The binder, a nanobody, covers two adjoining patches on the Clp protease adaptor ClpS from Leptospiraceae. One is a helical face with exposed aromatic side chains, and the other is an acidic region where loops meet a helix.

Target sequence: MTGAGVSQPSILEETEVRPRRNDGPWKVVLWDDDFHTYEYVIEMLMDVCQMPWEKAFQHAVEVDTKKKTIVFSGELEHAEFVHERILNYGPDPRMSSSKGSMTATLEQ

Starting nanobody: QLQLVESGGGLVQAGGSLRLSCTASGSQYIPGWFRQGPGKEREFVAVITISSGSTYYVDSVKGRFTISRDNAKNTLYLQMNSLKSEDTAVYYCAAVLSGGPNKLYWGKGTRVTVSS

A model of the two together, with the target as the first chain:
Amino acid sequence: MTGAGVSQPSILEETEVRPRRNDGPWKVVLWDDDFHTYEYVIEMLMDVCQMPWEKAFQHAVEVDTKKKTIVFSGELEHAEFVHERILNYGPDPRMSSSKGSMTATLEQ
Amino acid sequence: QLQLVESGGGLVQAGGSLRLSCTASGSQYIPGWFRQGPGKEREFVAVITISSGSTYYVDSVKGRFTISRDNAKNTLYLQMNSLKSEDTAVYYCAAVLSGGPNKLYWGKGTRVTVSS
Repeated sequence: MTGAGVSQPSILEETEVRPRRNDGPWKVVLWDDDFHTYEYVIEMLMDVCQMPWEKAFQHAVEVDTKKKTIVFSGELEHAEFVHERILNYGPDPRMSSSKGSMTATLEQ
Repeated sequence: QLQLVESGGGLVQAGGSLRLSCTASGSQYIPGWFRQGPGKEREFVAVITISSGSTYYVDSVKGRFTISRDNAKNTLYLQMNSLKSEDTAVYYCAAVLSGGPNKLYWGKGTRVTVSS
């Protein structure tokens, strides 16, 4: 008896990914966590987003109070650069519990 | 427990001065002063960085307000000179735990009323 297994289509998906339907603006969203200090957020945003200190501080307050903040809005290529810089910035040396970068998402 | 003690608010005539203070218990860092005027959102007023001691002020208070910190007393001050009616607000200090996550702890605030 020579049977071949038949793979059935699955309607289960991990996450639905929809194609992007227009060109912008693209947003980089920074998400709250318990593993980075105010100092880290301010330093990172000033370095990555080239924003002045007071703007970075306001974002740090917003991510604390509203769980997320939009730190960049613009062209896709620049948004991708900012997003990757955030994800690669590294742990906060001020906190032993910090094991890596903050979470950021690229959204339209 | 974190304890924030604000003081120094009150009623003052335009052109006058007040000095606000904020003391936190323990090893908290107090980054700055914020205020909320009638019908307005809370805005930062003055902050002082822990690493360099650099200061930053909202434009409307530059040259009139001075922020300072006494690290031995874990106390943050705001000297307010040449007060104007638009400075009328509830003034808040905020604290963060040293080495802790990005979370602000707010005091109850102290009211400053500037009469003409």

Numbering runs sequentially along each chain and follows no antibody scheme. All structures and outcomes here come from computed predictions of the interface, not from measured affinities.

At the start, binder Phe34, Phe44 and Val47 lie against target Phe57 on the helical face, while the third binding loop, CDR3, reaches target Asp32, Asp34 and Asp64. Each round mutates the current lead, the best design so far.

## Round 1: Y56F and N102D

Binder Tyr56, beside CDR2, rests on target Trp53 and Glu54. Asn102, in CDR3, touches target Tyr38 and hydrogen-bonds to the backbones of His36 and Ala60.

Predicted affinity falls, and the pair is dropped. The variant cannot be placed reliably on the target. Aspartate may be repelled by its acidic surroundings, although the lost tyrosine hydroxyl could also matter.

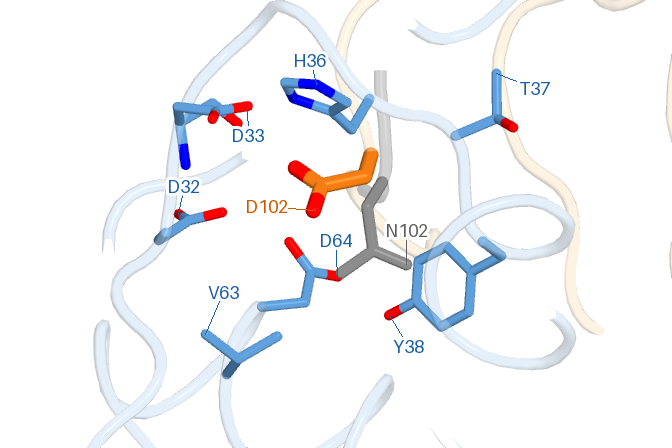
N102D near target Asp32, His36 and Asp64, with the old side chain gray, the new one orange and target residues blue. The close-ups each come from a single predicted structure, whose polar contacts are dashed; the discussion ignores those that don't recur across predictions.

## Round 2: T49V

Binder Thr49, in CDR2, lies against target Trp53. With valine there, predicted affinity rises, making this the current lead. Val49 keeps the same partner, and exchanging a hydroxyl for a methyl probably suits the indole ring while preserving shape.

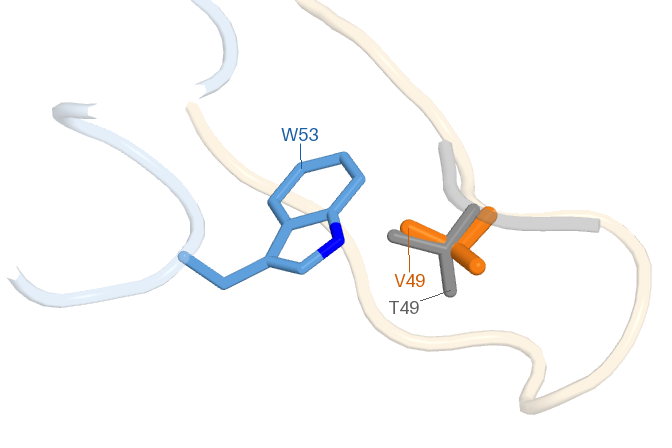
T49V beside target Trp53, with the old binder overlaid on the new pose.

## Round 3: S98K and L104S

In CDR3, Ser98 only grazes target Glu39. Binder Leu104 touches target Val61 and Asp64, and its backbone hydrogen-bonds to the latter.

The pair is predicted to be neutral and is not kept. Ser104 retains the backbone bond and adds another to target Asp64, while binder Trp106 meets target Val61. These gains may offset the lost leucine packing.

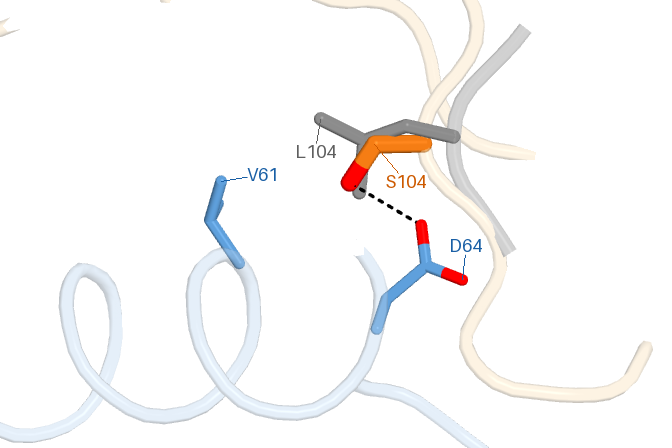
L104S with target Val61 and Asp64.

## Round 4: G99K

Gly99 in CDR3 skims target Thr37, Glu39, Arg94 and Met95. Lysine is predicted to be deleterious, so glycine stays. Lys99 finds no lasting partner, and the contacts explain little. The loop may need glycine's backbone freedom.

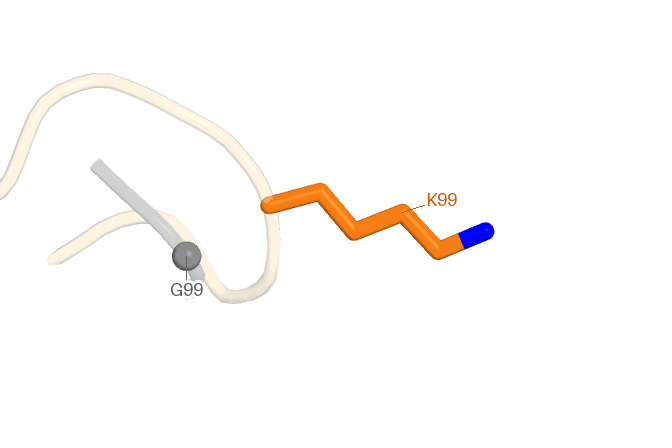
G99K, with the old binder overlaid on the new pose and no target residue near enough to draw.

## Round 5: V49F and K103N

Binder Val49 touches target Trp53, and Lys103 in CDR3 forms salt bridges with target Asp32, Asp34 and Asp64.

Predicted affinity falls sharply, and both mutations are discarded. No dependable pose emerges. Asparagine cannot form those salt bridges and phenylalanine may crowd the tryptophan, so either could be responsible.

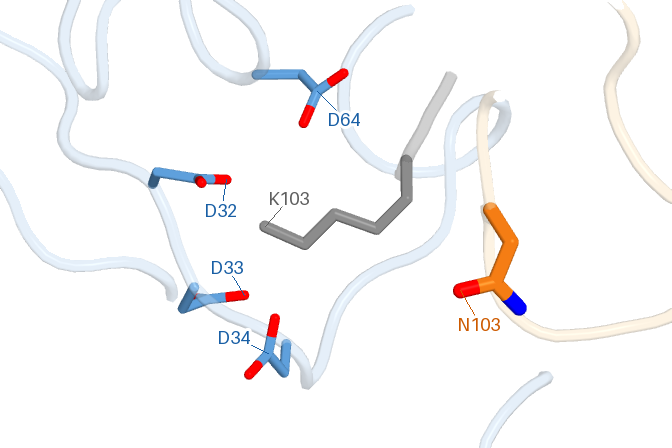
K103N among target Asp32, Asp33, Asp34 and Asp64, with the variant overlaid on the earlier pose.

## Round 6: I30L and V96A

Ile30, in CDR1, has no consistent target contact, while Val96, at the base of CDR3, touches target Tyr38.

Predicted affinity is higher, and both mutations enter the current lead. Leu30 reaches target Tyr38, Trp53 and Phe57. Ala96 still touches that tyrosine, now joined by binder Tyr29 and Leu104. Binder Asn102 gains target Val41, though Lys103 loses its bridge to target Asp32. The smaller alanine and differently branched leucine may together let the loops close around the aromatic patch.

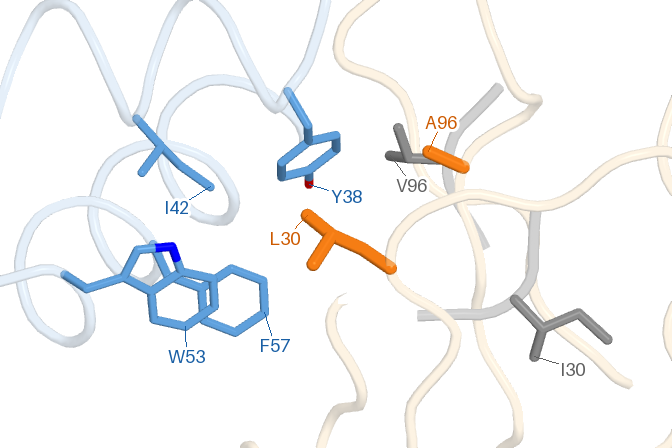
I30L and V96A near target Tyr38, Trp53 and Phe57, with the old binder overlaid on the new pose.

## Round 7: Y29N and Y56M

Tyr29 in CDR1 leans on target Tyr38 and Glu39, and binder Tyr56 on target Trp53 and Glu54.

Predicted affinity is essentially unchanged, so the current lead stands. Asn29 hydrogen-bonds to target Glu39, perhaps compensating for lost packing. Met56 keeps both partners, suggesting that a long, uncharged side chain can stand in for the ring.

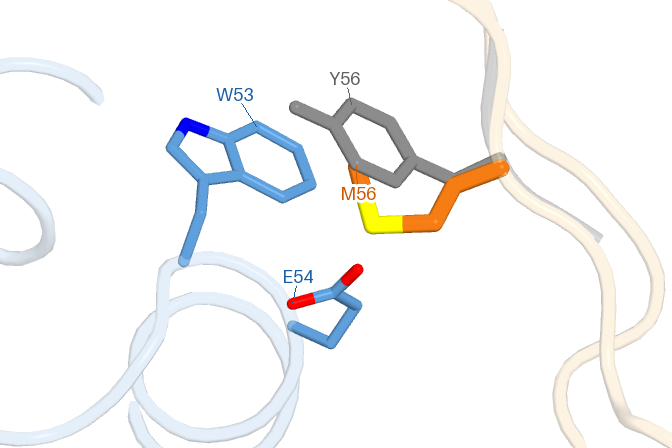
Y56M beside target Trp53 and Glu54.

## Round 8: L30Y and Y56K

Binder Leu30 sits among target Tyr38, Trp53 and Phe57, while binder Tyr56 covers target Trp53 and Glu54.

This pair has lower predicted affinity and is set aside. Tyr30 adds target Ile42, but binder Tyr29 loses target Tyr38, and Lys56 touches only the tryptophan. The larger ring may displace its neighbor, and lysine gains no salt bridge in return.

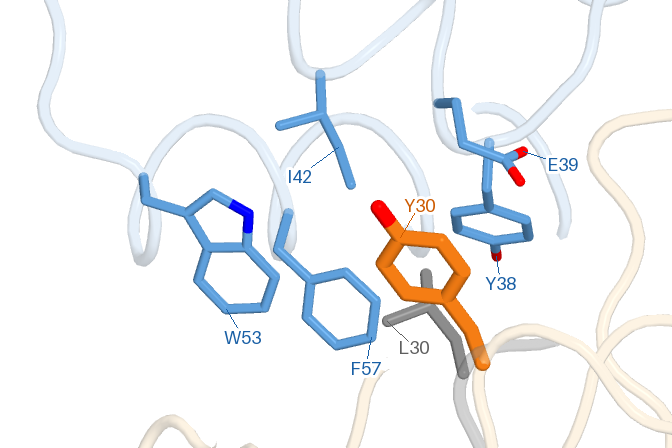
L30Y among target Tyr38, Ile42, Trp53 and Phe57.

## Round 9: P101I and K103R

Pro101 in CDR3 rests against target Asp34 and Met95. In the current lead, Lys103 merely brushes target Tyr38 and Asp64.

Predicted affinity is much lower, and neither mutation is kept. Ile101 retains both partners and Arg103 bridges to target Asp34, so the contacts do not explain the loss. Proline's rigid ring may be needed to shape the loop.

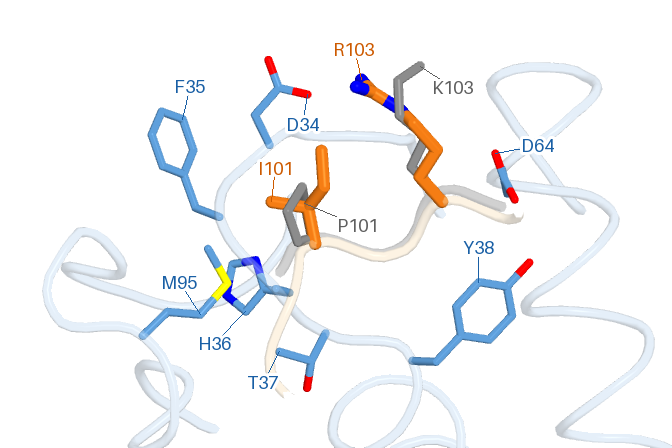
P101I and K103R near target Asp34, Asp64 and Met95.

## Round 10: Y56E

Binder Tyr56, against target Trp53 and Glu54, now changes alone. Glutamate is predicted to be strongly deleterious, and tyrosine remains. Glu56 still touches the tryptophan but puts negative charge beside target Glu54. Repulsion is the likely cost, since uncharged methionine appears tolerated in round 7.

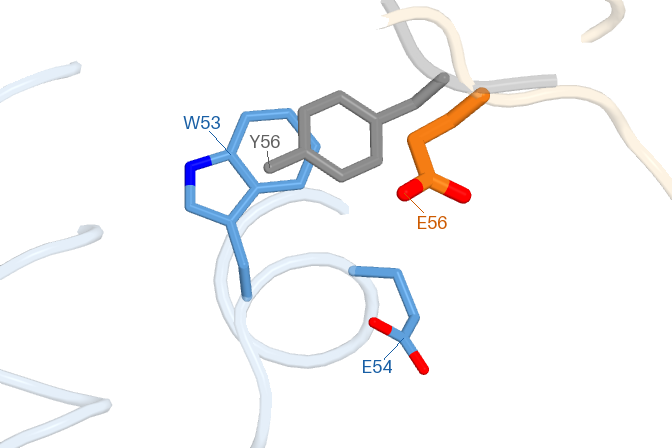
Y56E beside target Trp53 and Glu54.

## Round 11: P101Y and N102I

Binder Pro101 touches target Asp34 and Met95. Its neighbor Asn102 contacts target Tyr38 and Val41 and bonds to the backbones of His36 and Ala60.

Predicted affinity falls steeply, leaving the current lead in place. Tyr101 keeps proline's partners. Ile102 preserves the backbone bond to target His36 but only touches Ala60. Losing that hydrogen bond, proline's rigidity, or both could account for the drop.

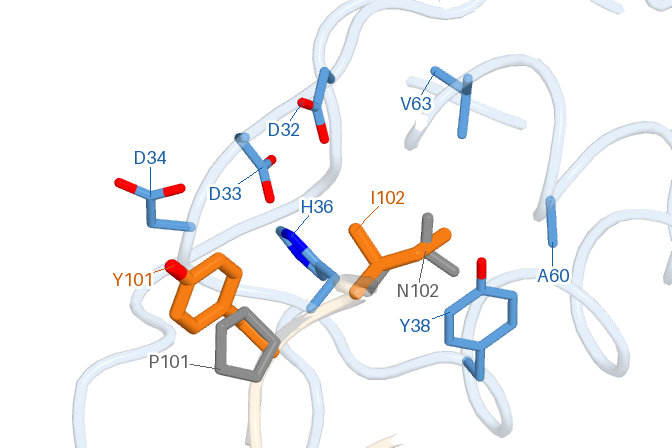
P101Y and N102I near target Asp34, His36 and Ala60.

## Round 12: S98P and N102R

Binder Ser98 now has no stable partner, whereas Asn102 nestles among target His36, Tyr38, Val41 and Ala60.

The combination is predicted to be highly deleterious and is dropped. Pro98 stays out of contact. Arg102 bridges to target Asp32, bonds to the backbones of Asp33 and His36, and packs widely. Binder Phe34 gains target Phe57, but Pro101 loses both its partners. Arginine may be too long to fit without distorting CDR3.

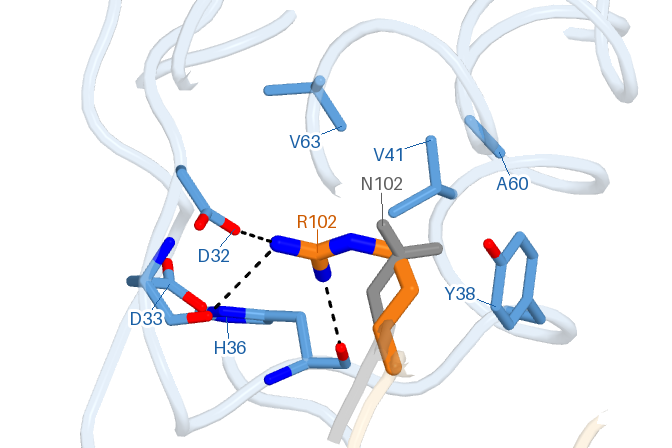
N102R among target Asp32, Asp33, His36 and Val63.

## Round 13: L30F and K103H

Binder Leu30 contacts target Tyr38, Trp53 and Phe57, while binder Lys103 lightly touches target Tyr38 and Asp64.

Predicted affinity is lower, so neither mutation advances. Phe30 adds target Ile42, and His103 remains marginal. As in round 8, a ring at position 30 may be too bulky, though histidine also gives up most of lysine's charge.

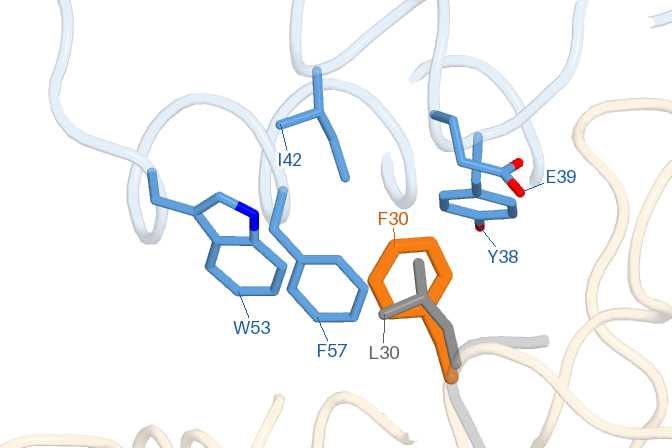
L30F among target Tyr38, Ile42, Trp53 and Phe57.

## Round 14: S98P and N102H

Binder Ser98 again starts without a steady contact, and Asn102 with its bonds to target His36 and Ala60 and packing against Tyr38 and Val41.

The pair is predicted to be beneficial and gives the next current lead. His102 hydrogen-bonds to target Asp32, bonds to the His36 backbone through both backbone and side chain, and touches Asp33, Tyr38, Val41 and Asp64. Binder Phe44 gains target Gln58, while Pro98 finds no partner.

Round 12 shares S98P, so histidine is favored over arginine, probably as a more compact hydrogen-bond donor. Proline's own contribution remains unknown.

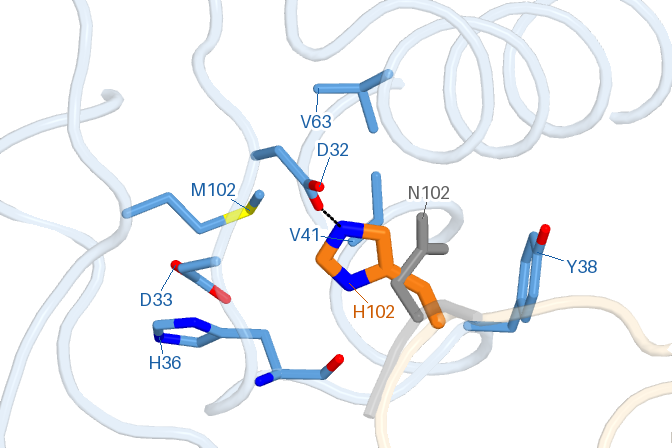
N102H among target Asp32, His36, Tyr38 and Val41.

## Round 15: P101L

Binder Pro101 still lies against target Asp34 and Met95. With leucine, predicted affinity falls, and proline is retained. Leu101 loses the methionine contact. Binder His102 trades target Asp33 for Thr37, binder Phe44 leaves target Gln58, and the backbone of binder Gly99 bonds to target Glu39. These shifts from a single mutation support the idea that proline organizes the loop.

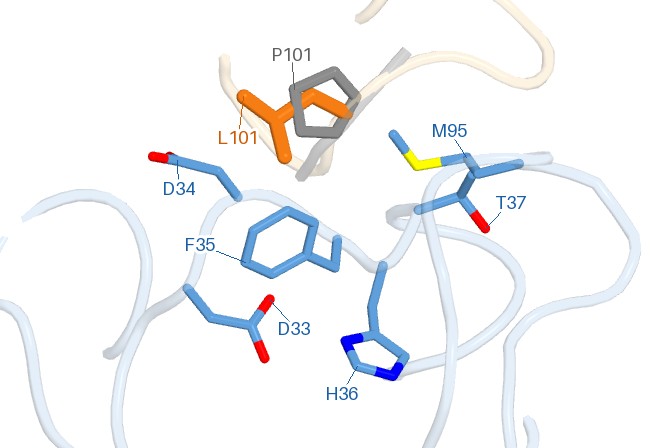
P101L near target Asp34 and Met95.

## Round 16: Y29S and K103R

Binder Tyr29 touches target Tyr38 and Glu39, and in this lead Lys103 bridges to target Asp32 and Asp34.

Predicted affinity rises, and both mutations are carried forward. Ser29 hydrogen-bonds to target Glu39. Arg103 bridges to target Asp32, Asp34 and Asp64 and bonds to the Asp33 backbone. Its broad guanidinium group plausibly suits the cluster, although its effect is not isolated. The loss in round 9 may reflect different neighbors at positions 101 and 102.

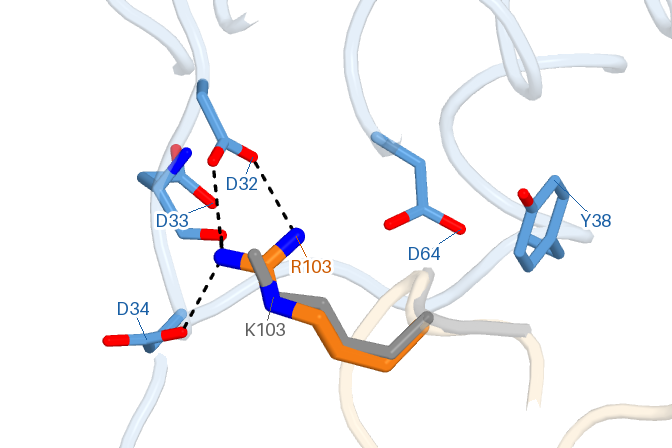
K103R among target Asp32, Asp33, Asp34 and Asp64.

## Round 17: P31A and V49L

Pro31 in CDR1 makes no persistent contact, and binder Val49 touches target Trp53.

The mutations are predicted to be neutral together, and the current lead holds. Leu49 keeps the tryptophan contact and binder Phe44 gains target Glu54, but binder Ser29 and Leu30 lose target Glu39 and Trp53, respectively. Gains and losses may cancel.

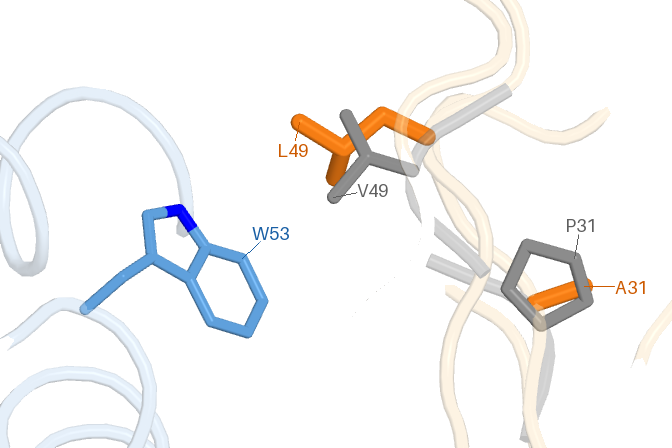
P31A and V49L with target Trp53.

## Round 18: G100D and R103N

Gly100 in CDR3 grazes target His36, Thr37 and Met95, while binder Arg103 engages the aspartate cluster.

Predicted affinity is far lower, and the pair is rejected. Both new residues make only glancing contacts, and arginine's salt bridges vanish. Removing a positive charge and adding a negative one probably both count against binding here.

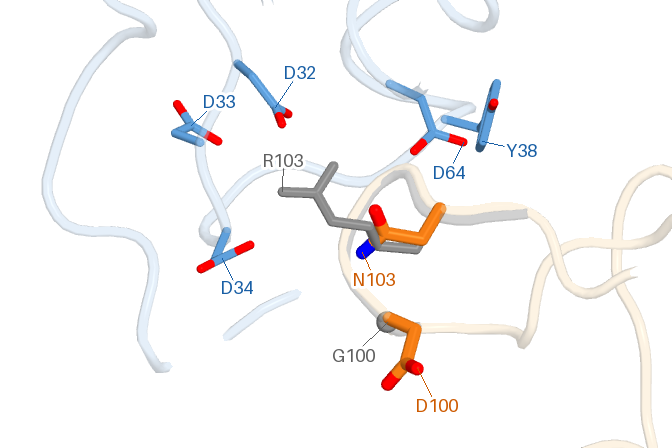
G100D and R103N near target Asp32, Asp34 and Asp64.

## What ClpS wants from a binder

The best design comes from round 16. It carries Y29S, I30L, T49V, V96A, S98P, N102H and K103R, with a confidently modelled interface and much higher predicted affinity than the start.

Final nanobody: QLQLVESGGGLVQAGGSLRLSCTASGSQSLPGWFRQGPGKEREFVAVIVISSGSTYYVDSVKGRFTISRDNAKNTLYLQMNSLKSEDTAVYYCAAALPGGPHRLYWGKGTRVTVSS

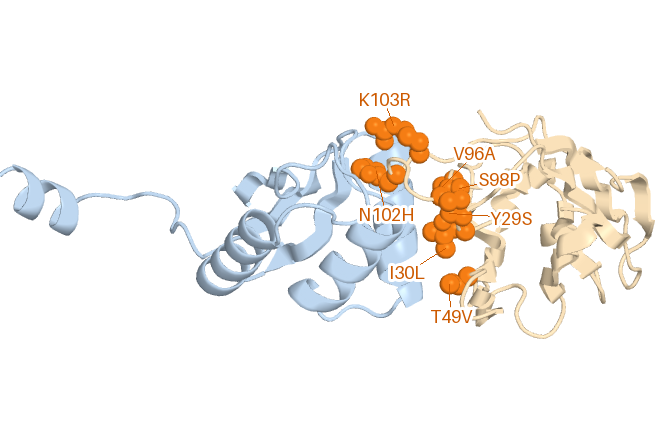
The final complex, with the target pale blue, the binder pale orange and side chains that differ from the start as orange spheres.

On the helical face, the predictions favor moderately sized nonpolar side chains. Binder Leu30, Val49 and Ala96 join Phe34, Phe44, Val47 and Leu104 in covering target Tyr38, Trp53, Phe57 and Val61. Binder position 56 suits tyrosine or apparently methionine, and a small polar residue at 29 can bond to target Glu39. Binder Glu41 adds a salt bridge to target Lys66.

At the acidic region, they favor a CDR3 with Gly99, Gly100 and Pro101, followed by compact, hydrogen-bonding His102 and positively charged Arg103. They disfavor glutamate at binder position 56, lysine at 99 and replacement of Pro101. Less certainly, because the mutations come in pairs, they also argue against aromatic rings at 30 or 49, aspartate at 100 or 102, isoleucine or arginine at 102, and loss of the charge at 103.